# Engineering a nanobody against a Death-on-curing family protein

Target, a Death-on-curing family protein from the Terrabacteria group: MEFPTLSDVLSIHRLIVAETGGQSGLRDQGLLESALKAAENRHYYEEADVIACAATYAYHLCMAHAFIDGNKRVAAAVSETFLLINGWQLRMENVALVDMFLKIADGALLRDAIEEAFRHHAVAIGG

Starting nanobody, numbered sequentially along its chain: EVQLVESGGGLVQAGGSLRLSCVASGIDHEIYFMAWYRQPPGNERDWVATIFHDKTKYADSVKGRFTVSRDNAKNTLYLQMNSLEPEDTATYYCWDVIFFIWGQGTLVTVSS

Predicted complex (target, then binder):
């Protein structure tokens, strides 16, 4: 199982804020590192599969507020990145995906519900 | 706003080569995470290749024949397709994973 690095996530954030015009800046690197470790720890200690780890990235990155701006978009991009590099394609319409991350940020969609949604829409890619 | 435009598709004989381009407008930065997909006639869209940072990955069906590369000075993603087979006939799309944006597609037809 391949995990994105801290450097990968910082690069993704940089690209997002450059395009959106939001404020750059990492509010708390420790919160970011904890959110990334949450998914890795689920794999190593709970034998979580790729889908479960992707949902863990989505939830914890979205809720950590580690960046000044772009937290929802980073959470979405990192989750998609993790799925794709580990052999899963998420078949969701962009509008549905955006709506899901808004609900995560509002506290209306929790990690188990995110995992169920990803499991319903994820398709194994040939490879 | 980011927009993706694919080009380079066309009709080619089996065994031939094509190079597809995907130009990303509205991006000030390097191409970091993009992918190529293809949709054969009457079928679902299938993953072909990914570039993520400095890493590349390929579907088994194209491994050794296709190469993805980028030119960040031109904001362009490339797909070099060699030893083409009729099974490679499809509309090819680029996808920007960070911005969730698809291009319009470019048709590749491989005749026997």
């Amino acid at each position: 199982m391949e995990f994105p690095t801290l450097s990968d996530v910082l690069s993704i954030h940089r690209l997002i804020v450059a395009e959106t015009g939001g404020q750059s800046g990492l509010r708390d690197q420790g919160l970011l590192e904890s959110a990334l470790k949450a998914a890795e720890n689920r794999h190593y200690y709970e034998e979580a599969d790729v889908i479960a780890c992707a949902a863990t990235y989505a939830y914890h990155l979205c809720m950590a507020h580690a960046f000044i701006d772009g937290n929802k978009r980073v959470a979405a991009a990192v989750s998609e990145t993790f799925l794709l590099i580990n052999g899963w394609q998420l078949r969701m319409e962009n509008v549905a995906l955006v709506d899901m991350f808004l609900k995560i940020a509002d506290g209306a969609l929790l990690r188990d519900a995110i995992e169920e949604a990803f499991r319903h829409h994820a398709v194994a890619i040939g490879g | 706003e980011v927009q993706l435009v694919e080009s380079g598709g066309g009709l080619v004989q089996a065994g031939g080569s094509l190079r597809l381009s995907c130009v990303a407008s509205g991006i000030d930065h390097e191409i970091y995470f993009m992918a190529w997909y293809r949709q054969p006639p009457g079928n679902e869209r299938d993953w072909v290749a990914t570039i993520f940072h400095d890493k590349t990955k390929y579907a088994d069906s194209v491994k050794g024949r296709f190469t993805v590369s980028r030119d960040n000075a031109k904001n362009t993603l490339y797909l070099q397709m060699n030893s083409l087979e009729p099974e490679d006939t499809a509309t090819y799309y680029c996808w920007d994973v960070i911005f969730f944006i698809w291009g319009q597609g470019t048709l590749v037809t491989v005749s026997s």

Every structure and outcome here is a computed view of the interface, not a laboratory measurement.

## Trial 1: A59→Q + I98→F

The predicted binding outlook for A59→Q + I98→F is strongly negative. In the starting design, CDR3 residue I98 rests against a hydrophobic helical patch of target I12, L15 and I16, while A59 in CDR2 has no stable contact. The mutant cannot be placed reliably on the target. A ring may be too bulky for the patch, although the two mutations are not separated. The starting design remains the incumbent.

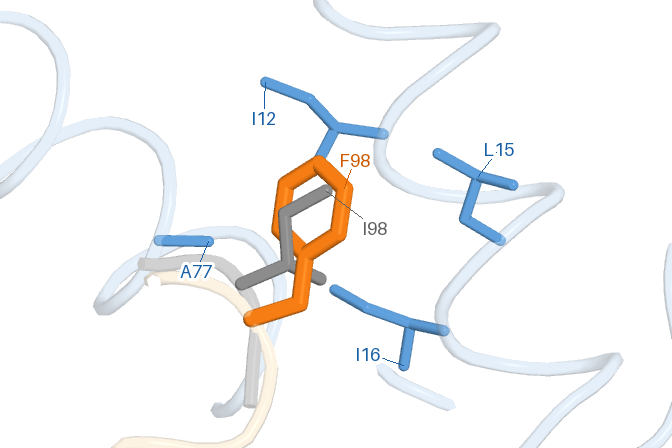
I98→F beside target I12, L15 and I16, with the old side chain gray, the new one orange and target residues blue. Here and below, any dashes link polar atoms that lie close in one sampled model; a bond that most other predictions lack is treated as absent in the text.

## Trial 2: F33→Y

Upon F33→Y, the complex is predicted to form less readily. F33 in CDR1 lies against target T81 and L84. Tyrosine adds a hydroxyl that may be awkward to accommodate in this design, but no dependable binding geometry emerges to confirm that. F33 stays.

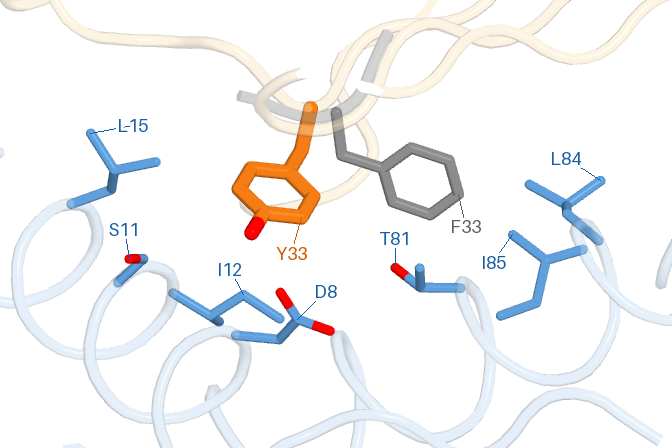
F33→Y near target D8, T81 and L84.

## Trial 3: A35→R + F100→V

The computed effect of A35→R + F100→V on binding is negative. F100 in CDR3 touches target A76, E80 and L97, and its backbone hydrogen-bonds to target N94. A35 in CDR1 has no lasting contact. With the mutant's placement uncertain, either the smaller valine or the bulky, charged arginine could be responsible. Both are discarded.

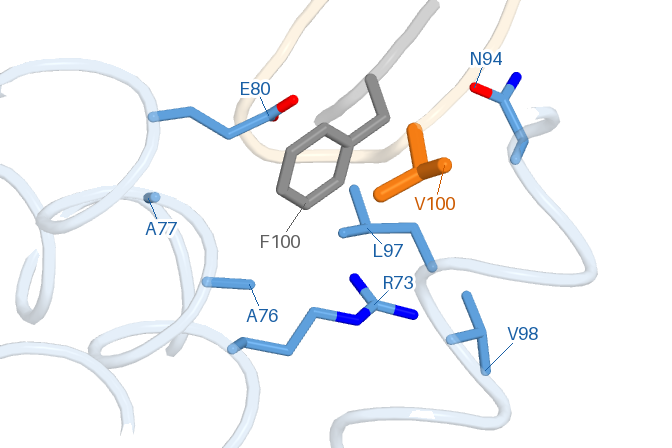
F100→V among target A76, E80, N94 and L97.

## Trial 4: V97→F

For V97→F, the modelled binding outlook is negative. V97 in CDR3 sits against the target helix at E80, and the mutant finds no convincing position. There may be too little room for a ring beside this helix. The incumbent stands.

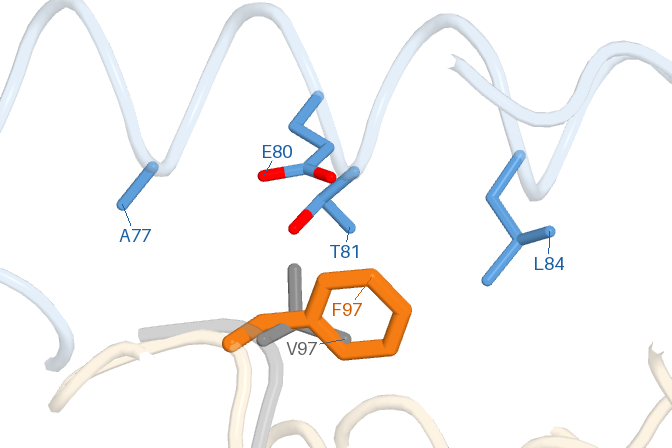
V97→F near target A77, E80, T81 and L84.

## Trial 5: I98→Y

Upon I98→Y, the complex is expected to form far less readily. Tyrosine replaces the aliphatic contact to target I12, L15 and I16 with a large, polar-tipped ring, and no reliable arrangement results. This single mutation supports the inference that the patch accommodates aromatics poorly, and it is dropped.

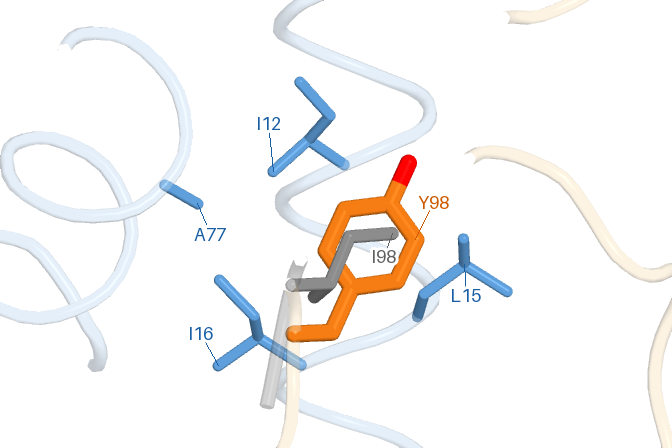
I98→Y beside target I12, L15 and I16.

## Trial 6: I98→R

The predicted effect of I98→R on binding is strongly negative. The nanobody again lacks a well-defined position. Arginine is long and charged, and target I12, L15 and I16 probably offer nothing to repay the cost of stripping away its water. The starting design is still the incumbent.

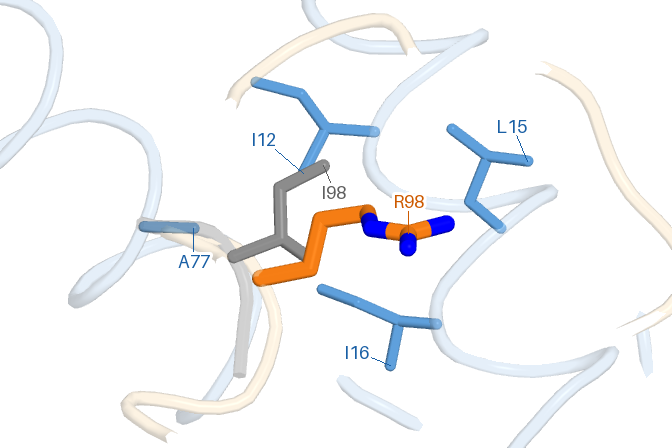
I98→R beside target I12, L15 and I16.

## Trial 7: K55→R + I98→V

The computed binding outlook for K55→R + I98→V is positive. K55 in CDR2 has no consistent partner, whereas R55 forms salt bridges with target E2 and D8. V98 keeps isoleucine's contacts to target I12, L15 and I16 with one carbon fewer. The gain may come from charge pairing, an easier fit at the patch, or both. The pair enters the incumbent.

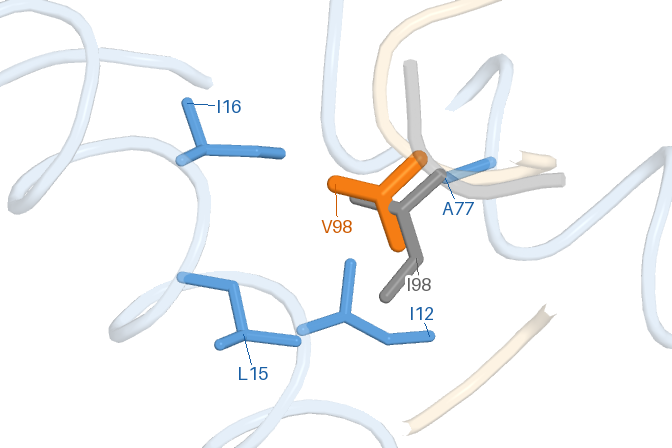
I98→V beside target I12, L15 and I16.

## Trial 8: F100→R

Upon F100→R, the complex is predicted to form far more readily. In the incumbent, F100 touches target A76 and L97 and makes a backbone hydrogen bond to target N94. R100 still meets L97 and bonds to N94, but it also lies along target E80, forms a salt bridge with it, and hydrogen-bonds to the backbone of target L90 and M92.

This site between helices and a strand appears to suit arginine, whose aliphatic stem can pack while its guanidinium serves acceptors that a phenyl ring cannot. R100 is carried forward.

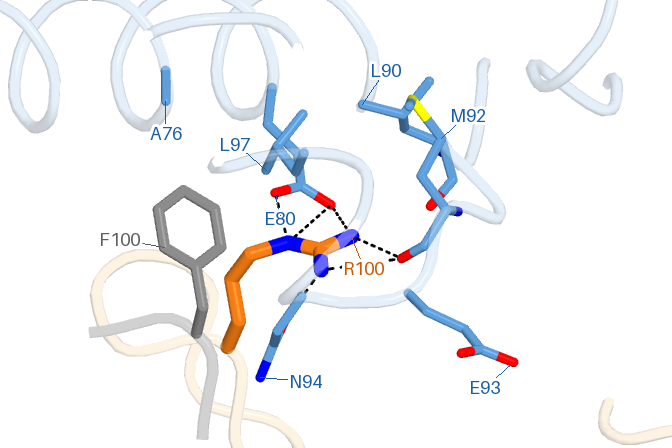
F100→R among target E80, L90, M92, N94 and L97.

## Trial 9: F99→Y + R100→L

For F99→Y + R100→L, the predicted binding outlook is strongly negative. Y99 in CDR3 preserves the contacts to target L15 and E19 and adds a hydrogen bond to the L15 backbone. L100 still meets target N94 and L97 but loses the salt bridge to E80 and the bonds to L90 and M92. That loss is the likelier cause, though the pair does not isolate it. Neither mutation is kept.

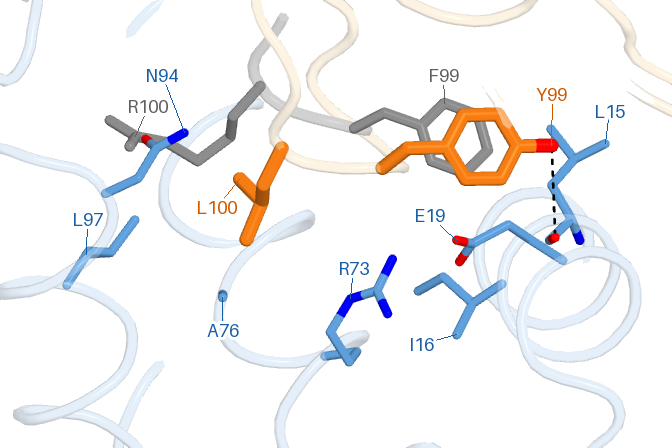
F99→Y + R100→L near target L15, E19, N94 and L97.

## Trial 10: H53→Q

Upon H53→Q, the modelled complex forms more readily. H53 in CDR2 only grazes target D8, while glutamine hydrogen-bonds to both target D8 and S11. Its flexible amide seems better able to reach this polar stretch of helix. Nearby, binder Y32 loses target D8, S11 and I12 as binder F33 gains S11, I12 and L15. Q53 joins the incumbent.

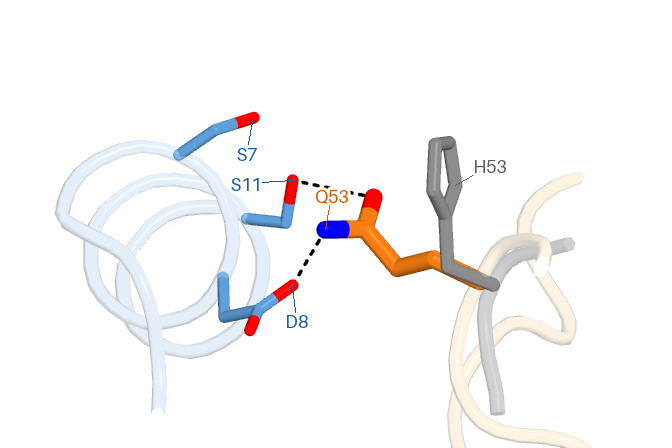
H53→Q near target S7, D8 and S11.

## Trial 11: R100→V

The expected effect of R100→V on binding is strongly negative. Valine retains contact only with target N94, giving up E80, L90, M92 and L97. As the sole mutation, it suggests that arginine's reach and polar tip account for the value of this position. R100 stays.

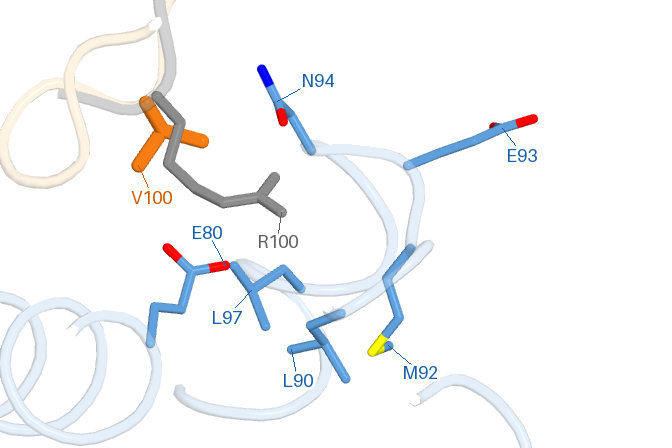
R100→V among target E80, L90, M92 and N94.

## Trial 12: K57→E

The predicted binding outlook for K57→E is negative. K57 in CDR2 forms a salt bridge with target E2 and leans on target I85, whereas glutamate holds no stable contact. Reversing the charge probably turns attraction to E2 into repulsion. The incumbent is unchanged.

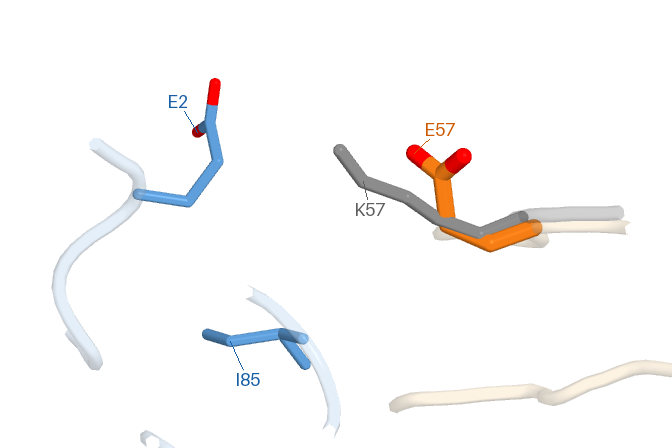
K57→E near target E2 and I85.

## Trial 13: F33→Y + Q53→A

Upon F33→Y + Q53→A, the complex is predicted to form about as readily. Y33 keeps target S11 and I12, loses L15, and gains packing and a hydrogen bond with D8. A53 gives up glutamine's bonds to target D8 and S11. Tyrosine may be taking over a partner that alanine vacates, which could explain the contrast with trial 2, although the rest of the design also differs. The incumbent keeps F33 and Q53.

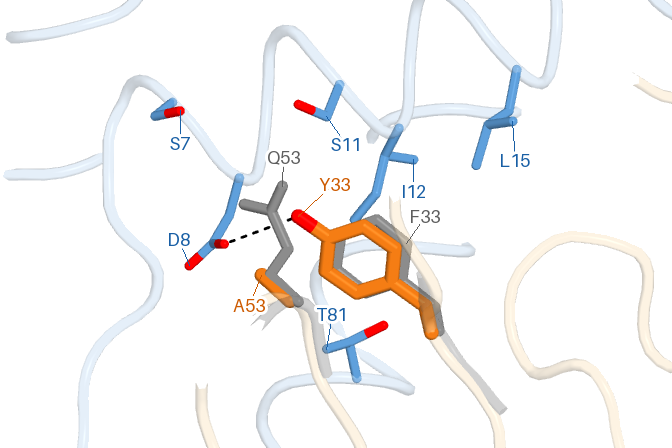
F33→Y + Q53→A near target D8, S11, I12 and L15.

## Trial 14: F52→W

The computed effect of F52→W on binding is positive. F52 in CDR2 contacts target T81 and I85, while tryptophan spans target I85 and E2. Binder K57 now touches E2 without a salt bridge and stops packing against I85. The broader indole may cover the space between the target's helix and N-terminal loop well enough to outweigh these losses. W52 is adopted.

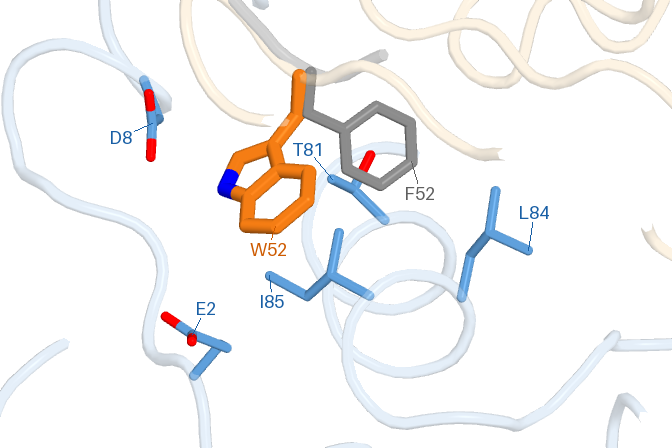
F52→W near target E2, T81 and I85.

## Trial 15: Q53→R

For Q53→R, the modelled binding outlook is negative. In the incumbent, Q53 touches and hydrogen-bonds to target D8. Arginine makes a salt bridge there and a hydrogen bond to target S11, so the local contacts do not explain the decline. Disturbed neighbours may contribute, since binder I31 loses target S11 and binder K57 loses its bond to the target I85 backbone. Q53 stays.

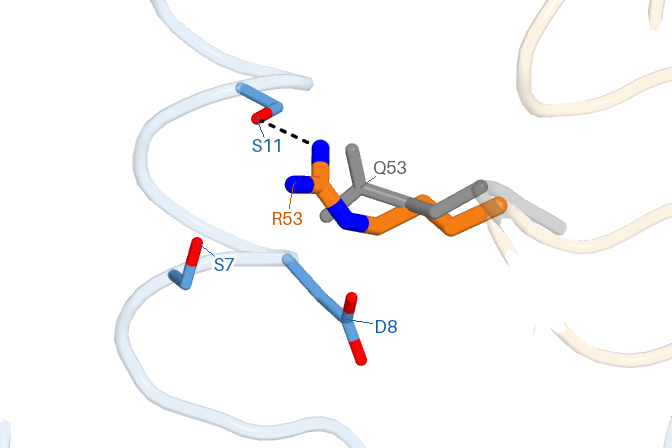
Q53→R near target S7, D8 and S11.

## Trial 16: W95→N

Upon W95→N, the complex is expected to form less readily. W95, at the base of CDR3, only brushes target E80 and L84, and asparagine makes no persistent contact. Binder V98 also loses target L15, so the large ring may help position the loop. The mutation is discarded.

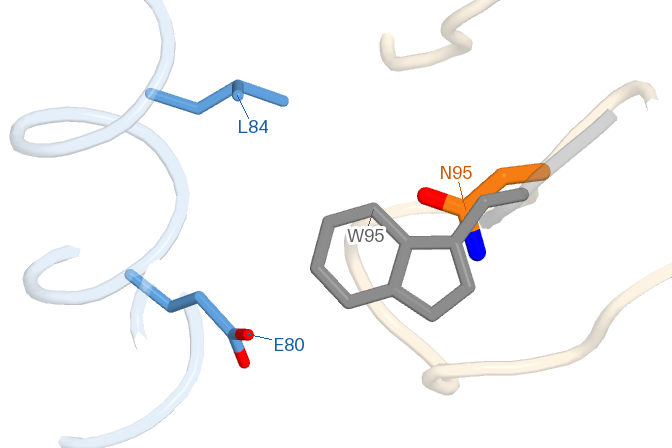
W95→N near target E80 and L84.

## Trial 17: F33→W + Q53→N

The predicted effect of F33→W + Q53→N on binding is negative. W33 keeps target D8, I12 and T81 but loses S11. The shorter N53 still hydrogen-bonds to target D8 but no longer packs against it. Binder I31 and V98 lose target S11 and L15, respectively, suggesting a looser fit along the helix that either mutation could cause. Neither is kept.

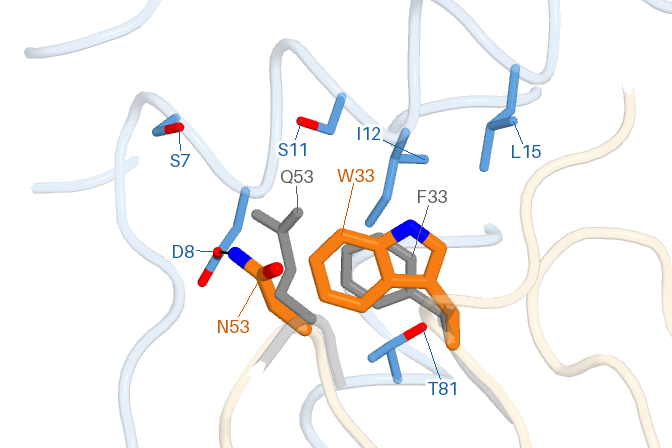
F33→W + Q53→N near target D8, S11, I12 and T81.

## The final design

The best design is the incumbent from trial 14, carrying F52→W + H53→Q + K55→R + I98→V + F100→R. It is predicted to bind far better than the start, with a confidently modelled interface.

Final sequence: EVQLVESGGGLVQAGGSLRLSCVASGIDHEIYFMAWYRQPPGNERDWVATIWQDRTKYADSVKGRFTVSRDNAKNTLYLQMNSLEPEDTATYYCWDVVFRIWGQGTLVTVSS

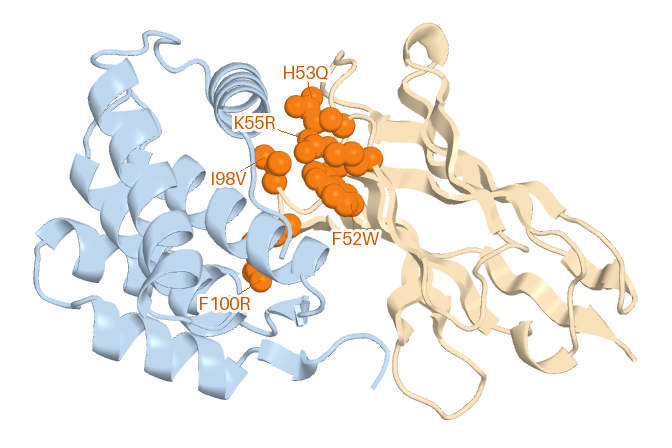
The final complex, with the target pale blue, the binder pale orange and side chains that differ from the start as orange spheres.

## What this target wants from a binder

The predictions most strongly favor arginine at binder position 100, where it pairs with target E80 and hydrogen-bonds to L90, M92 and N94. Beside it, they favor compact aliphatic side chains: V98 on target I12, L15 and I16, and V97 on target E80 and T81. Binder F99 covers target L15 and E19, and binder W95 is preferred to asparagine despite little direct contact.

Around the target's acidic E2 and D8, the favored binder combines a phenyl ring at 33, a broad aromatic at 52, glutamine at 53 and positive charges at 55 and 57, although R55 is only introduced together with V98.

The predictions disfavor rings at binder positions 97 and 98, arginine at 98, hydrophobic replacements for R100 and glutamate at 57. They also disfavor arginine at 53, where a new salt bridge does not make a better interface.